# Fitting a nanobody to a patchwork of charge and grease

How do you grip a surface where acidic, basic and hydrophobic side chains sit close together? A charge that suits one neighbor may repel the next, and covering a greasy patch risks cutting polar groups off from water. That is the problem at this site on a GAD-like domain-containing protein from Acinetobacter. Computation supplies every structure here and every verdict on binding; nothing is measured.

Target: MRKECIEIVIEEFGEPTHVHPTTEAILDKYTNILPSIIIDIWRHEGFCQFQNGLYYIVNPDEWQDVVDVWMENTPFEQLGKFYALARNAFGCIYIYNPDTGTKLTIDTILRTISGSIKGYFTEKEREITISGLFAMISKKRVEFEIDDKPIFKKAVKKLGPLGWYEMYAFEPAFALIGDAALTMDNLVKVDARVHMLLLRDLIDQPKIWSFNIEEDLKRIGTSLAEIAEKHRP

Starting nanobody: DVQLVESGGGVVQPGGSLRLSCVASGYDSEIDTMGWYRQAPGKEREKVAHINFRGIKSYADSAKGRFTISRDESKNTVYLQMNSLRPEDTAAYYCRATYLDDDDDYWGQGTLVTVSS

Computed backbone of the complex, before any changes:
Amino acid sequence: MRKECIEIVIEEFGEPTHVHPTTEAILDKYTNILPSIIIDIWRHEGFCQFQNGLYYIVNPDEWQDVVDVWMENTPFEQLGKFYALARNAFGCIYIYNPDTGTKLTIDTILRTISGSIKGYFTEKEREITISGLFAMISKKRVEFEIDDKPIFKKAVKKLGPLGWYEMYAFEPAFALIGDAALTMDNLVKVDARVHMLLLRDLIDQPKIWSFNIEEDLKRIGTSLAEIAEKHRP
Amino acid sequence: DVQLVESGGGVVQPGGSLRLSCVASGYDSEIDTMGWYRQAPGKEREKVAHINFRGIKSYADSAKGRFTISRDESKNTVYLQMNSLRPEDTAAYYCRATYLDDDDDYWGQGTLVTVSS
Repeated sequence: MRKECIEIVIEEFGEPTHVHPTTEAILDKYTNILPSIIIDIWRHEGFCQFQNGLYYIVNPDEWQDVVDVWMENTPFEQLGKFYALARNAFGCIYIYNPDTGTKLTIDTILRTISGSIKGYFTEKEREITISGLFAMISKKRVEFEIDDKPIFKKAVKKLGPLGWYEMYAFEPAFALIGDAALTMDNLVKVDARVHMLLLRDLIDQPKIWSFNIEEDLKRIGTSLAEIAEKHRP
Repeated sequence: DVQLVESGGGVVQPGGSLRLSCVASGYDSEIDTMGWYRQAPGKEREKVAHINFRGIKSYADSAKGRFTISRDESKNTVYLQMNSLRPEDTAAYYCRATYLDDDDDYWGQGTLVTVSS
């Protein structure tokens, strides 16, 4: 049965424009790594493309190289491994850490990492967080806007729809020329995984957009220690 | 409680510059947008500039080329650099914020900018 959070995605984006069915190997790999709600979503829906590339539900295996290099040497590295669950047309990857229940967004075009790191340690809290990761993703949140106007339809008209591994990006990159990059004239269609790795190489490290990062990381470390004490073998 | 505190307003001559600041506090969720609106006497409040959760900037036509919005990495402070000021820029300038998990708009009390010869 389709999860309620996916019904909300379908209401927002329509039915998938392309689906890659999952495999038993992928389900078996992640059954003991990720919360069961994610496994159930993949079993029922597979991996999905919506609106010819505006939004995707992704296989973490295909994006792990990108996630790992973007998270390296950030304060978030101490939280453990992050897995990609979704991405958009414009270089955002929506990632999840099963050890703390933390969800973050990597924005490869604007070279930021953002999100809440409050820690979500119970199974119910993790289900709410994952449901929110999918259900709170709106067209506004996945779109790229120039002058408050979404550009996805214009991008499709100019460059064609996105394939499974494609994204829209700007050349020259934002990391090189700043806001001047962000125009329709600079918009290109590229292989997303290759391009996101190239964008990482242009910077020393991503800029972090999160309130009270140091205090929140300390609080999460204390909570993890308390959980470990309760379950000491 | 959410608080937005503006500063940097004042009186300048035409062609002058001012830098406005807005510090947000009291909310423990992600900011959706943060930026500036203004209201001149007898006129409706209008957008000047804002920056969204991704860092994408947007400007009213009247501000383009003269004003620059920016933020610090903590995302709890935004700045409006106003250059080439004109008498028609005279207004109360209000900081506005929205948050990703909240439908409400939050507003500061305003800071007055006066451009007079």

Numbering is sequential along each chain, not an antibody scheme. Each candidate is compared with the parent sequence, the best design so far.

## I31Y and F53Q

The binder's Ile31, in CDR1, rests against target Phe211, and its Phe53, in CDR2, against Arg141. With I31Y and F53Q, would it hold on more firmly?

Result: No, less firmly, the prediction says. No reliable pose emerges, so new contacts are unknown and neither replacement can be singled out.

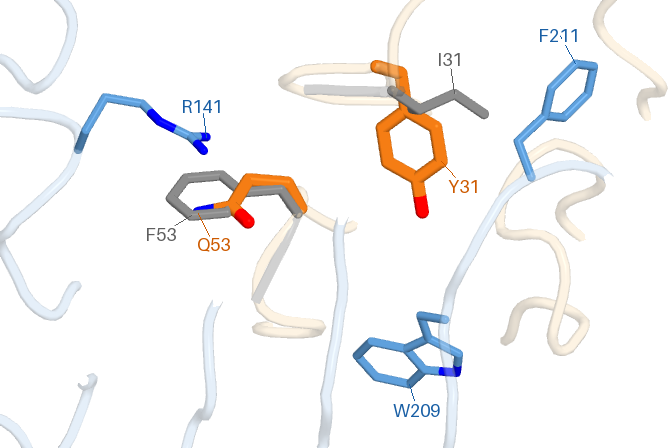
I31Y and F53Q near Arg141, Trp209 and Phe211, with old side chains gray, new ones orange and target residues blue. Dashes in these pictures mark polar contacts in a single prediction; a bond that most other predictions lack is treated as absent in the text.

## D32H

In CDR1, the binder's Asp32 forms a salt bridge with target Lys140. Is D32H bad news for binding?

Result: No, it is predicted to be good news, and D32H joins the parent sequence. His32 lies against Lys140 and hydrogen-bonds to target Glu145, which might repel an aspartate. The pose shifts: binder Glu30 pairs with Arg141, and Leu100 and Asp102 reach Lys140, while contacts with target Asp147, Asp148 and Asp179 loosen. The benefit may come from this whole rearrangement.

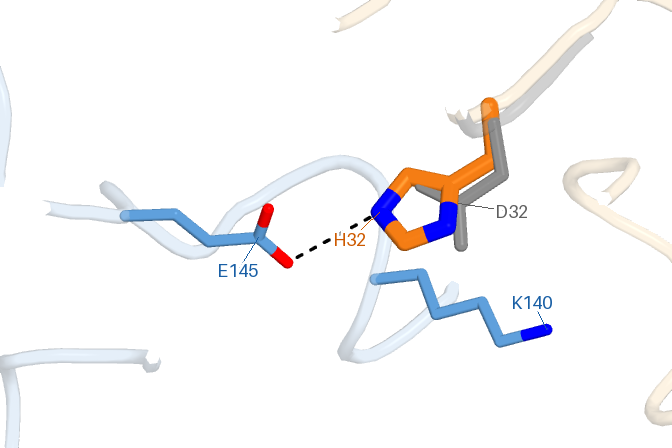
D32H beside Lys140 and Glu145, with the old binder laid onto the new pose.

## K57L and S58N

CDR2's Lys57 now only grazes target Asp179, and Ser58 grazes Asp147 and Asp148. Will K57L and S58N let the binder engage more strongly?

Result: No, less strongly in the model. Leu57 finds no lasting partner and Asn58 stays marginal, although binder Arg54 gains backbone hydrogen bonds. Removing a positive charge near acidic residues may be the cost.

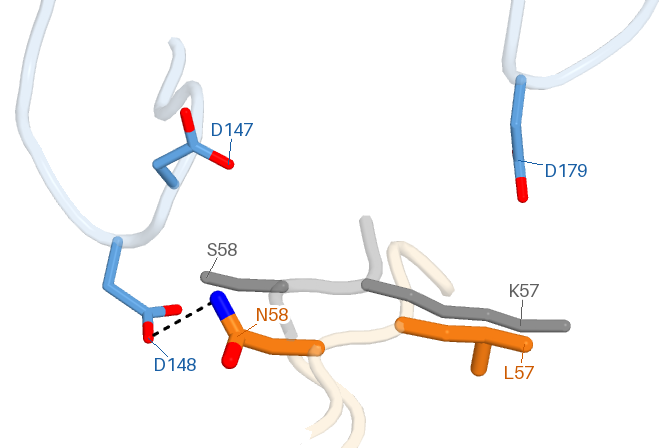
K57L and S58N with Asp147, Asp148 and Asp179.

## F53E

The binder's Phe53 lies against target Lys140 and Arg141. Is the design improved by F53E?

Result: It appears not; predicted binding worsens sharply, with no dependable pose. Glutamate looks like a natural partner for two basic residues, but their long side chains also offer surface for a ring to cover, which seems to matter more.

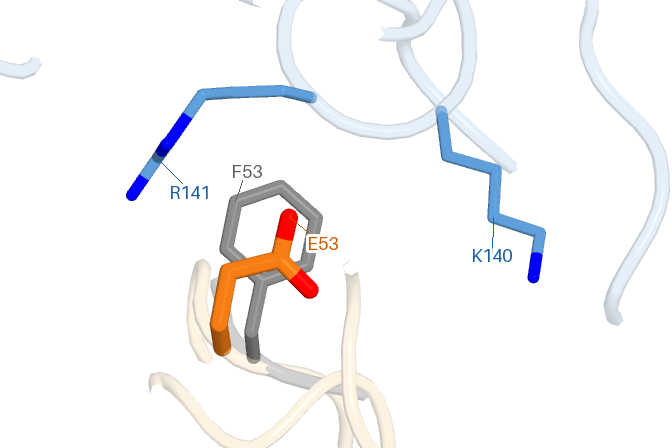
F53E near Lys140 and Arg141.

## L100F

In CDR3, Leu100 touches the same target pair, Lys140 and Arg141. Would L100F give a firmer hold?

Result: Yes, a firmer one is predicted, and L100F is kept. Phe100 retains both partners, though binder Asp102 and Asp103 lose polar bonds to Lys140. A broad aromatic face probably covers the pair better and may add cation–π attraction.

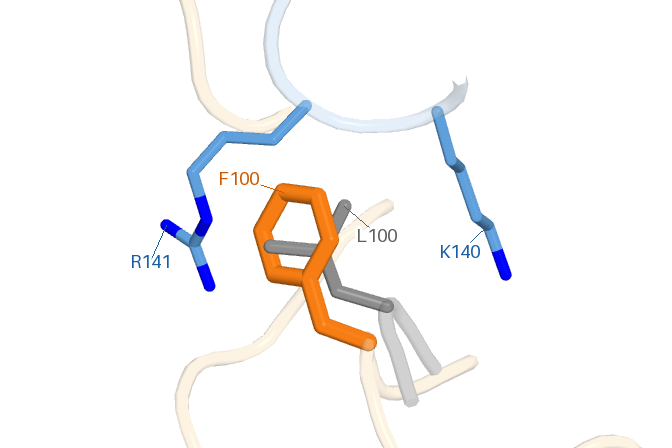
L100F with Lys140 and Arg141.

## F100V

The parent sequence now has Phe100 against the target's basic pair. Does F100V spell trouble?

Result: Yes, serious trouble for computed binding. Val100 touches Arg141 but loses Lys140. The order of phenylalanine, leucine, then valine suggests that reach and surface area count here.

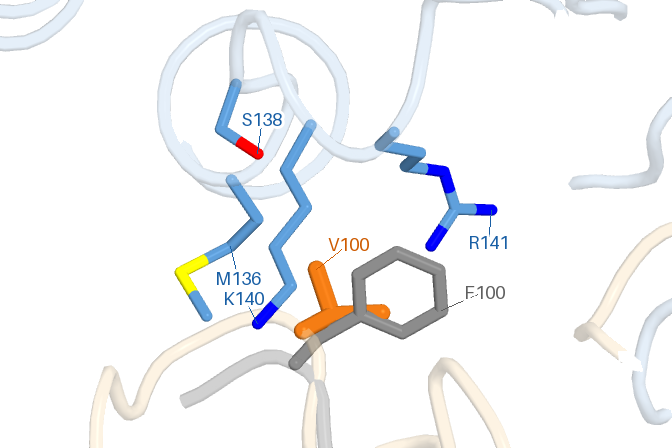
F100V near Met136, Ser138, Lys140 and Arg141.

## G55V

CDR2's Gly55 has no consistent contact with the target. Will G55V strengthen the engagement?

Result: No, it is expected to weaken it. Val55 does reach target Trp209, so the contacts don't explain the loss. Perhaps the loop needs a backbone shape that glycine adopts more easily.

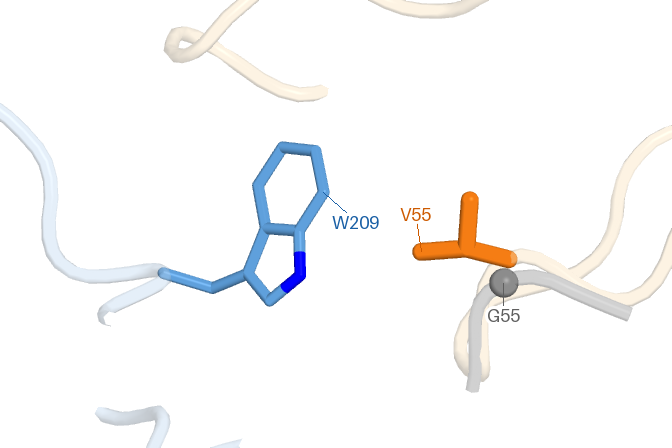
G55V beside Trp209.

## E30D and R54Q

The binder's Glu30, in CDR1, pairs with target Arg141. Its Arg54, in CDR2, forms a salt bridge with Asp107, hydrogen-bonds to the Phe90 backbone and leans on Phe144. Do E30D and R54Q improve the binder?

Result: Apparently not; modelled binding falls steeply. Asp30 keeps its salt bridge, while Gln54 touches Leu110 and Phe144 but loses both polar links. The pose shifts, and binder Arg71 leaves Trp209. Losing arginine is the likelier cause, though it is not isolated.

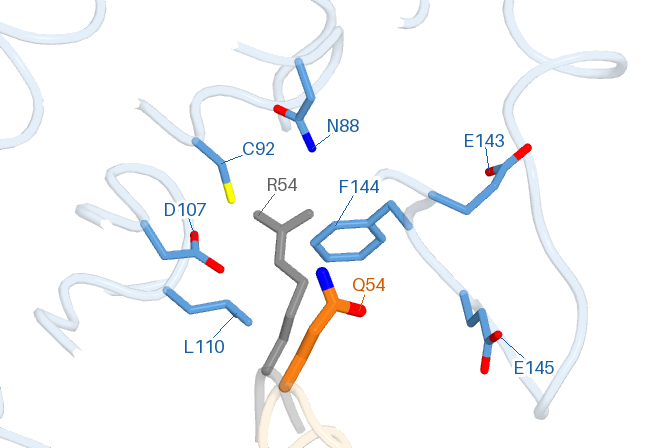
R54Q among target residues including Asp107, Leu110 and Phe144.

## H32K and D102Y

The binder's His32 rests on target Lys140, which CDR3's Asp102 only brushes. Had it carried H32K and D102Y, would its grip be tighter?

Result: No, much looser by prediction. Lys32 makes a salt bridge with Glu145 but gives up the packing on Lys140, and Tyr102 finds no steady partner. Together the replacements add positive charge near a basic patch, which may outweigh the new bridge.

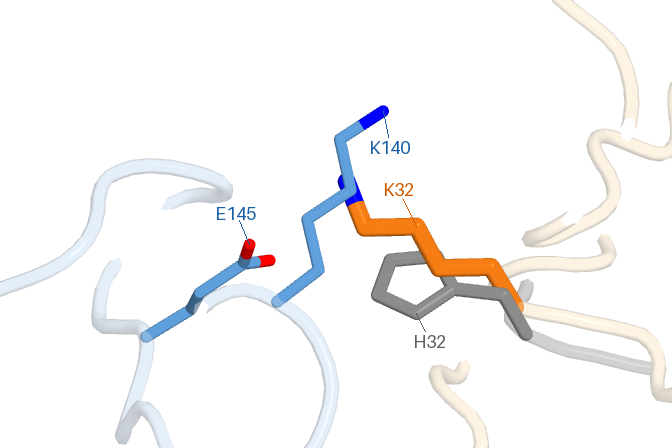
H32K with Lys140 and Glu145.

## I56Y

CDR2's Ile56 nestles against target Leu110, Phe144 and Leu182. Is I56Y bad news?

Result: Yes, very bad news in the model. Tyr56 retains only Leu182. This hydrophobic patch seems to fit a compact, branched side chain better than a long ring with a polar tip.

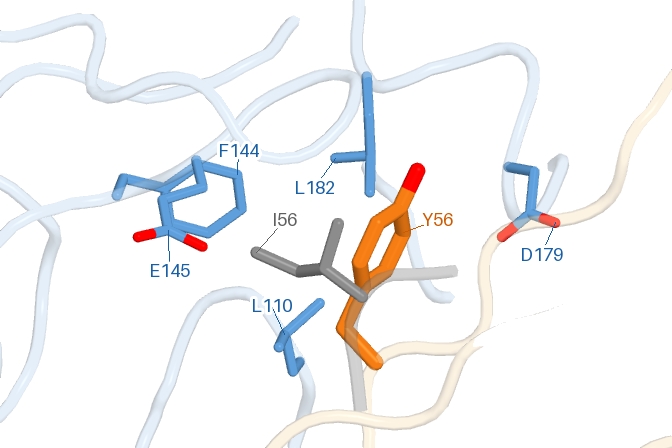
I56Y near target residues including Leu110, Phe144 and Leu182.

## S29G and D101S

Neither Ser29 in CDR1 nor Asp101 in CDR3 touches the target consistently. Will S29G and D101S let the binder engage more strongly?

Result: Yes, more strongly as computed, and both are carried forward. Neither new residue makes a steady contact, but binder Lys57 settles back against Asp179. The effect may be indirect, through loop shape or charge, and cannot be credited to either alone.

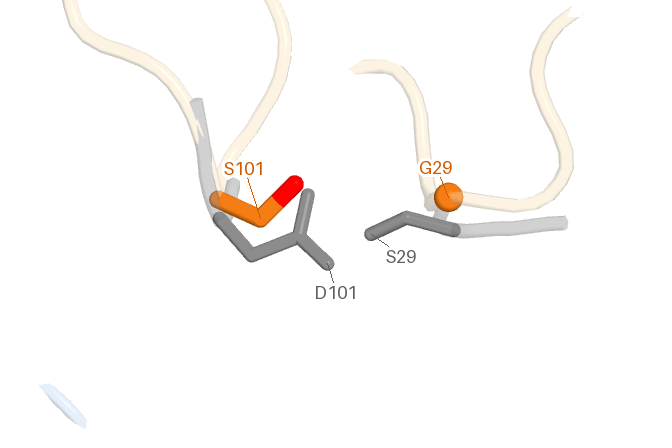
S29G and D101S, with no target residue close enough to draw.

## F53I and R54K

The binder's Phe53 covers target Arg141, while Arg54 holds Phe90, Asp107 and Phe144. Are F53I and R54K an improvement?

Result: It appears not; predicted binding is far poorer, and no pose is trustworthy. Keeping one position hydrophobic and the other positive is seemingly insufficient. The flat ring, arginine's forked hydrogen-bonding tip, or both may be needed.

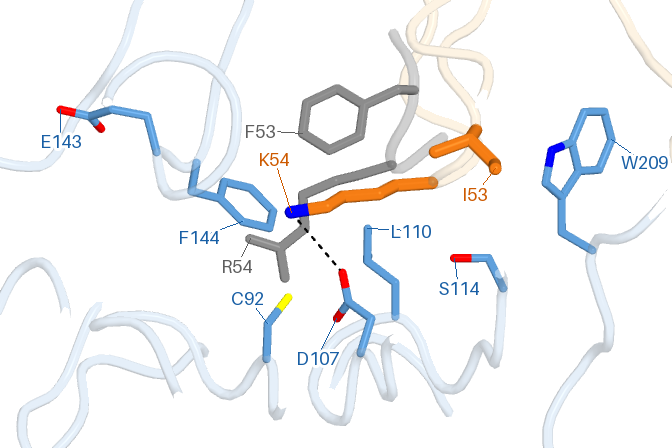
F53I and R54K near target residues including Asp107, Phe144 and Trp209.

## N52T and R54Q

CDR2's Asn52 skims target Glu145, and Arg54 keeps its three partners. Would N52T with R54Q hold the target more firmly?

Result: No, far less firmly, according to the calculation, which settles on no convincing pose. Both candidates carrying Gln54 fare badly, casting suspicion on it without clearing Thr52.

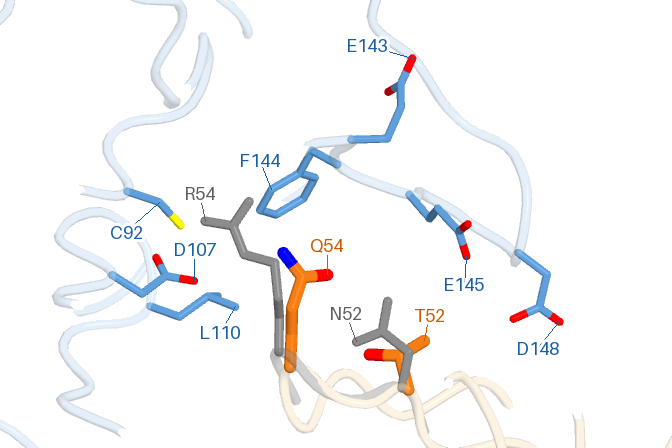
N52T and R54Q near target residues including Asp107, Phe144 and Glu145.

## R54Y and S58R

The binder's Arg54 still bridges to target Asp107, while Ser58 touches Asp147 and hydrogen-bonds to Asp148. Are R54Y and S58R unwelcome?

Result: Yes, predicted binding suffers greatly, and the pose is unresolved. Tyrosine cannot form the salt bridge, and arginine may be too bulky at 58; either could be responsible.

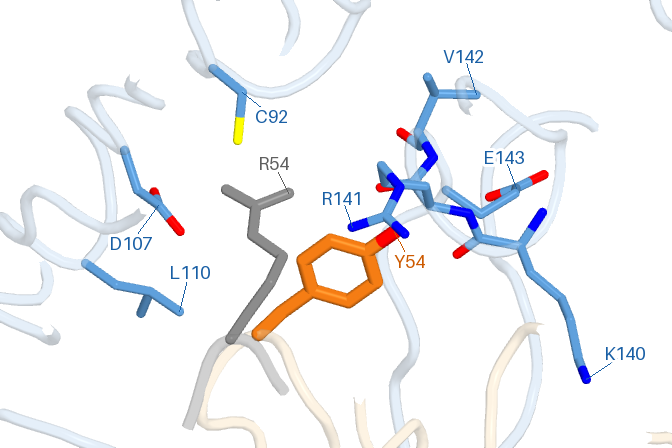
R54Y near target residues including Cys92, Asp107 and Leu110, with the variant laid onto the earlier design's pose.

## What this target wants

The best design carries S29G, D32H, L100F and D101S. It is predicted to bind far better than the start, with moderate confidence in the interface.

Final nanobody: DVQLVESGGGVVQPGGSLRLSCVASGYDGEIHTMGWYRQAPGKEREKVAHINFRGIKSYADSAKGRFTISRDESKNTVYLQMNSLRPEDTAAYYCRATYFSDDDDYWGQGTLVTVSS

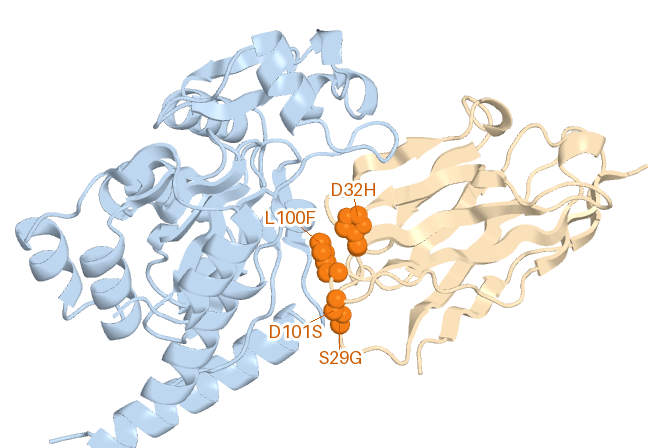
The final complex, with the target pale blue, the binder pale orange and changed side chains as orange spheres.

The predictions favor rings against the target's Lys140 and Arg141: histidine at binder position 32 and phenylalanine at 53 and 100, with Glu30 supplying a salt bridge. They favor compact Ile56 on Leu110 and Phe144, and apparently Arg54 reaching Asp107 and the Phe90 backbone, although that arginine is never replaced alone.

Around this core, the modelled binder meets Asp147, Asp148 and Asp179 with basic or polar side chains (Lys47, His50, Lys57 and Ser58), while framework Arg71 and Lys75 lie against Trp209.

The predictions argue against glutamate at 53, a short side chain at 100, tyrosine at 56 and valine in place of Gly55. Above all, they discourage trading well-fitted packing for a tempting charge pair.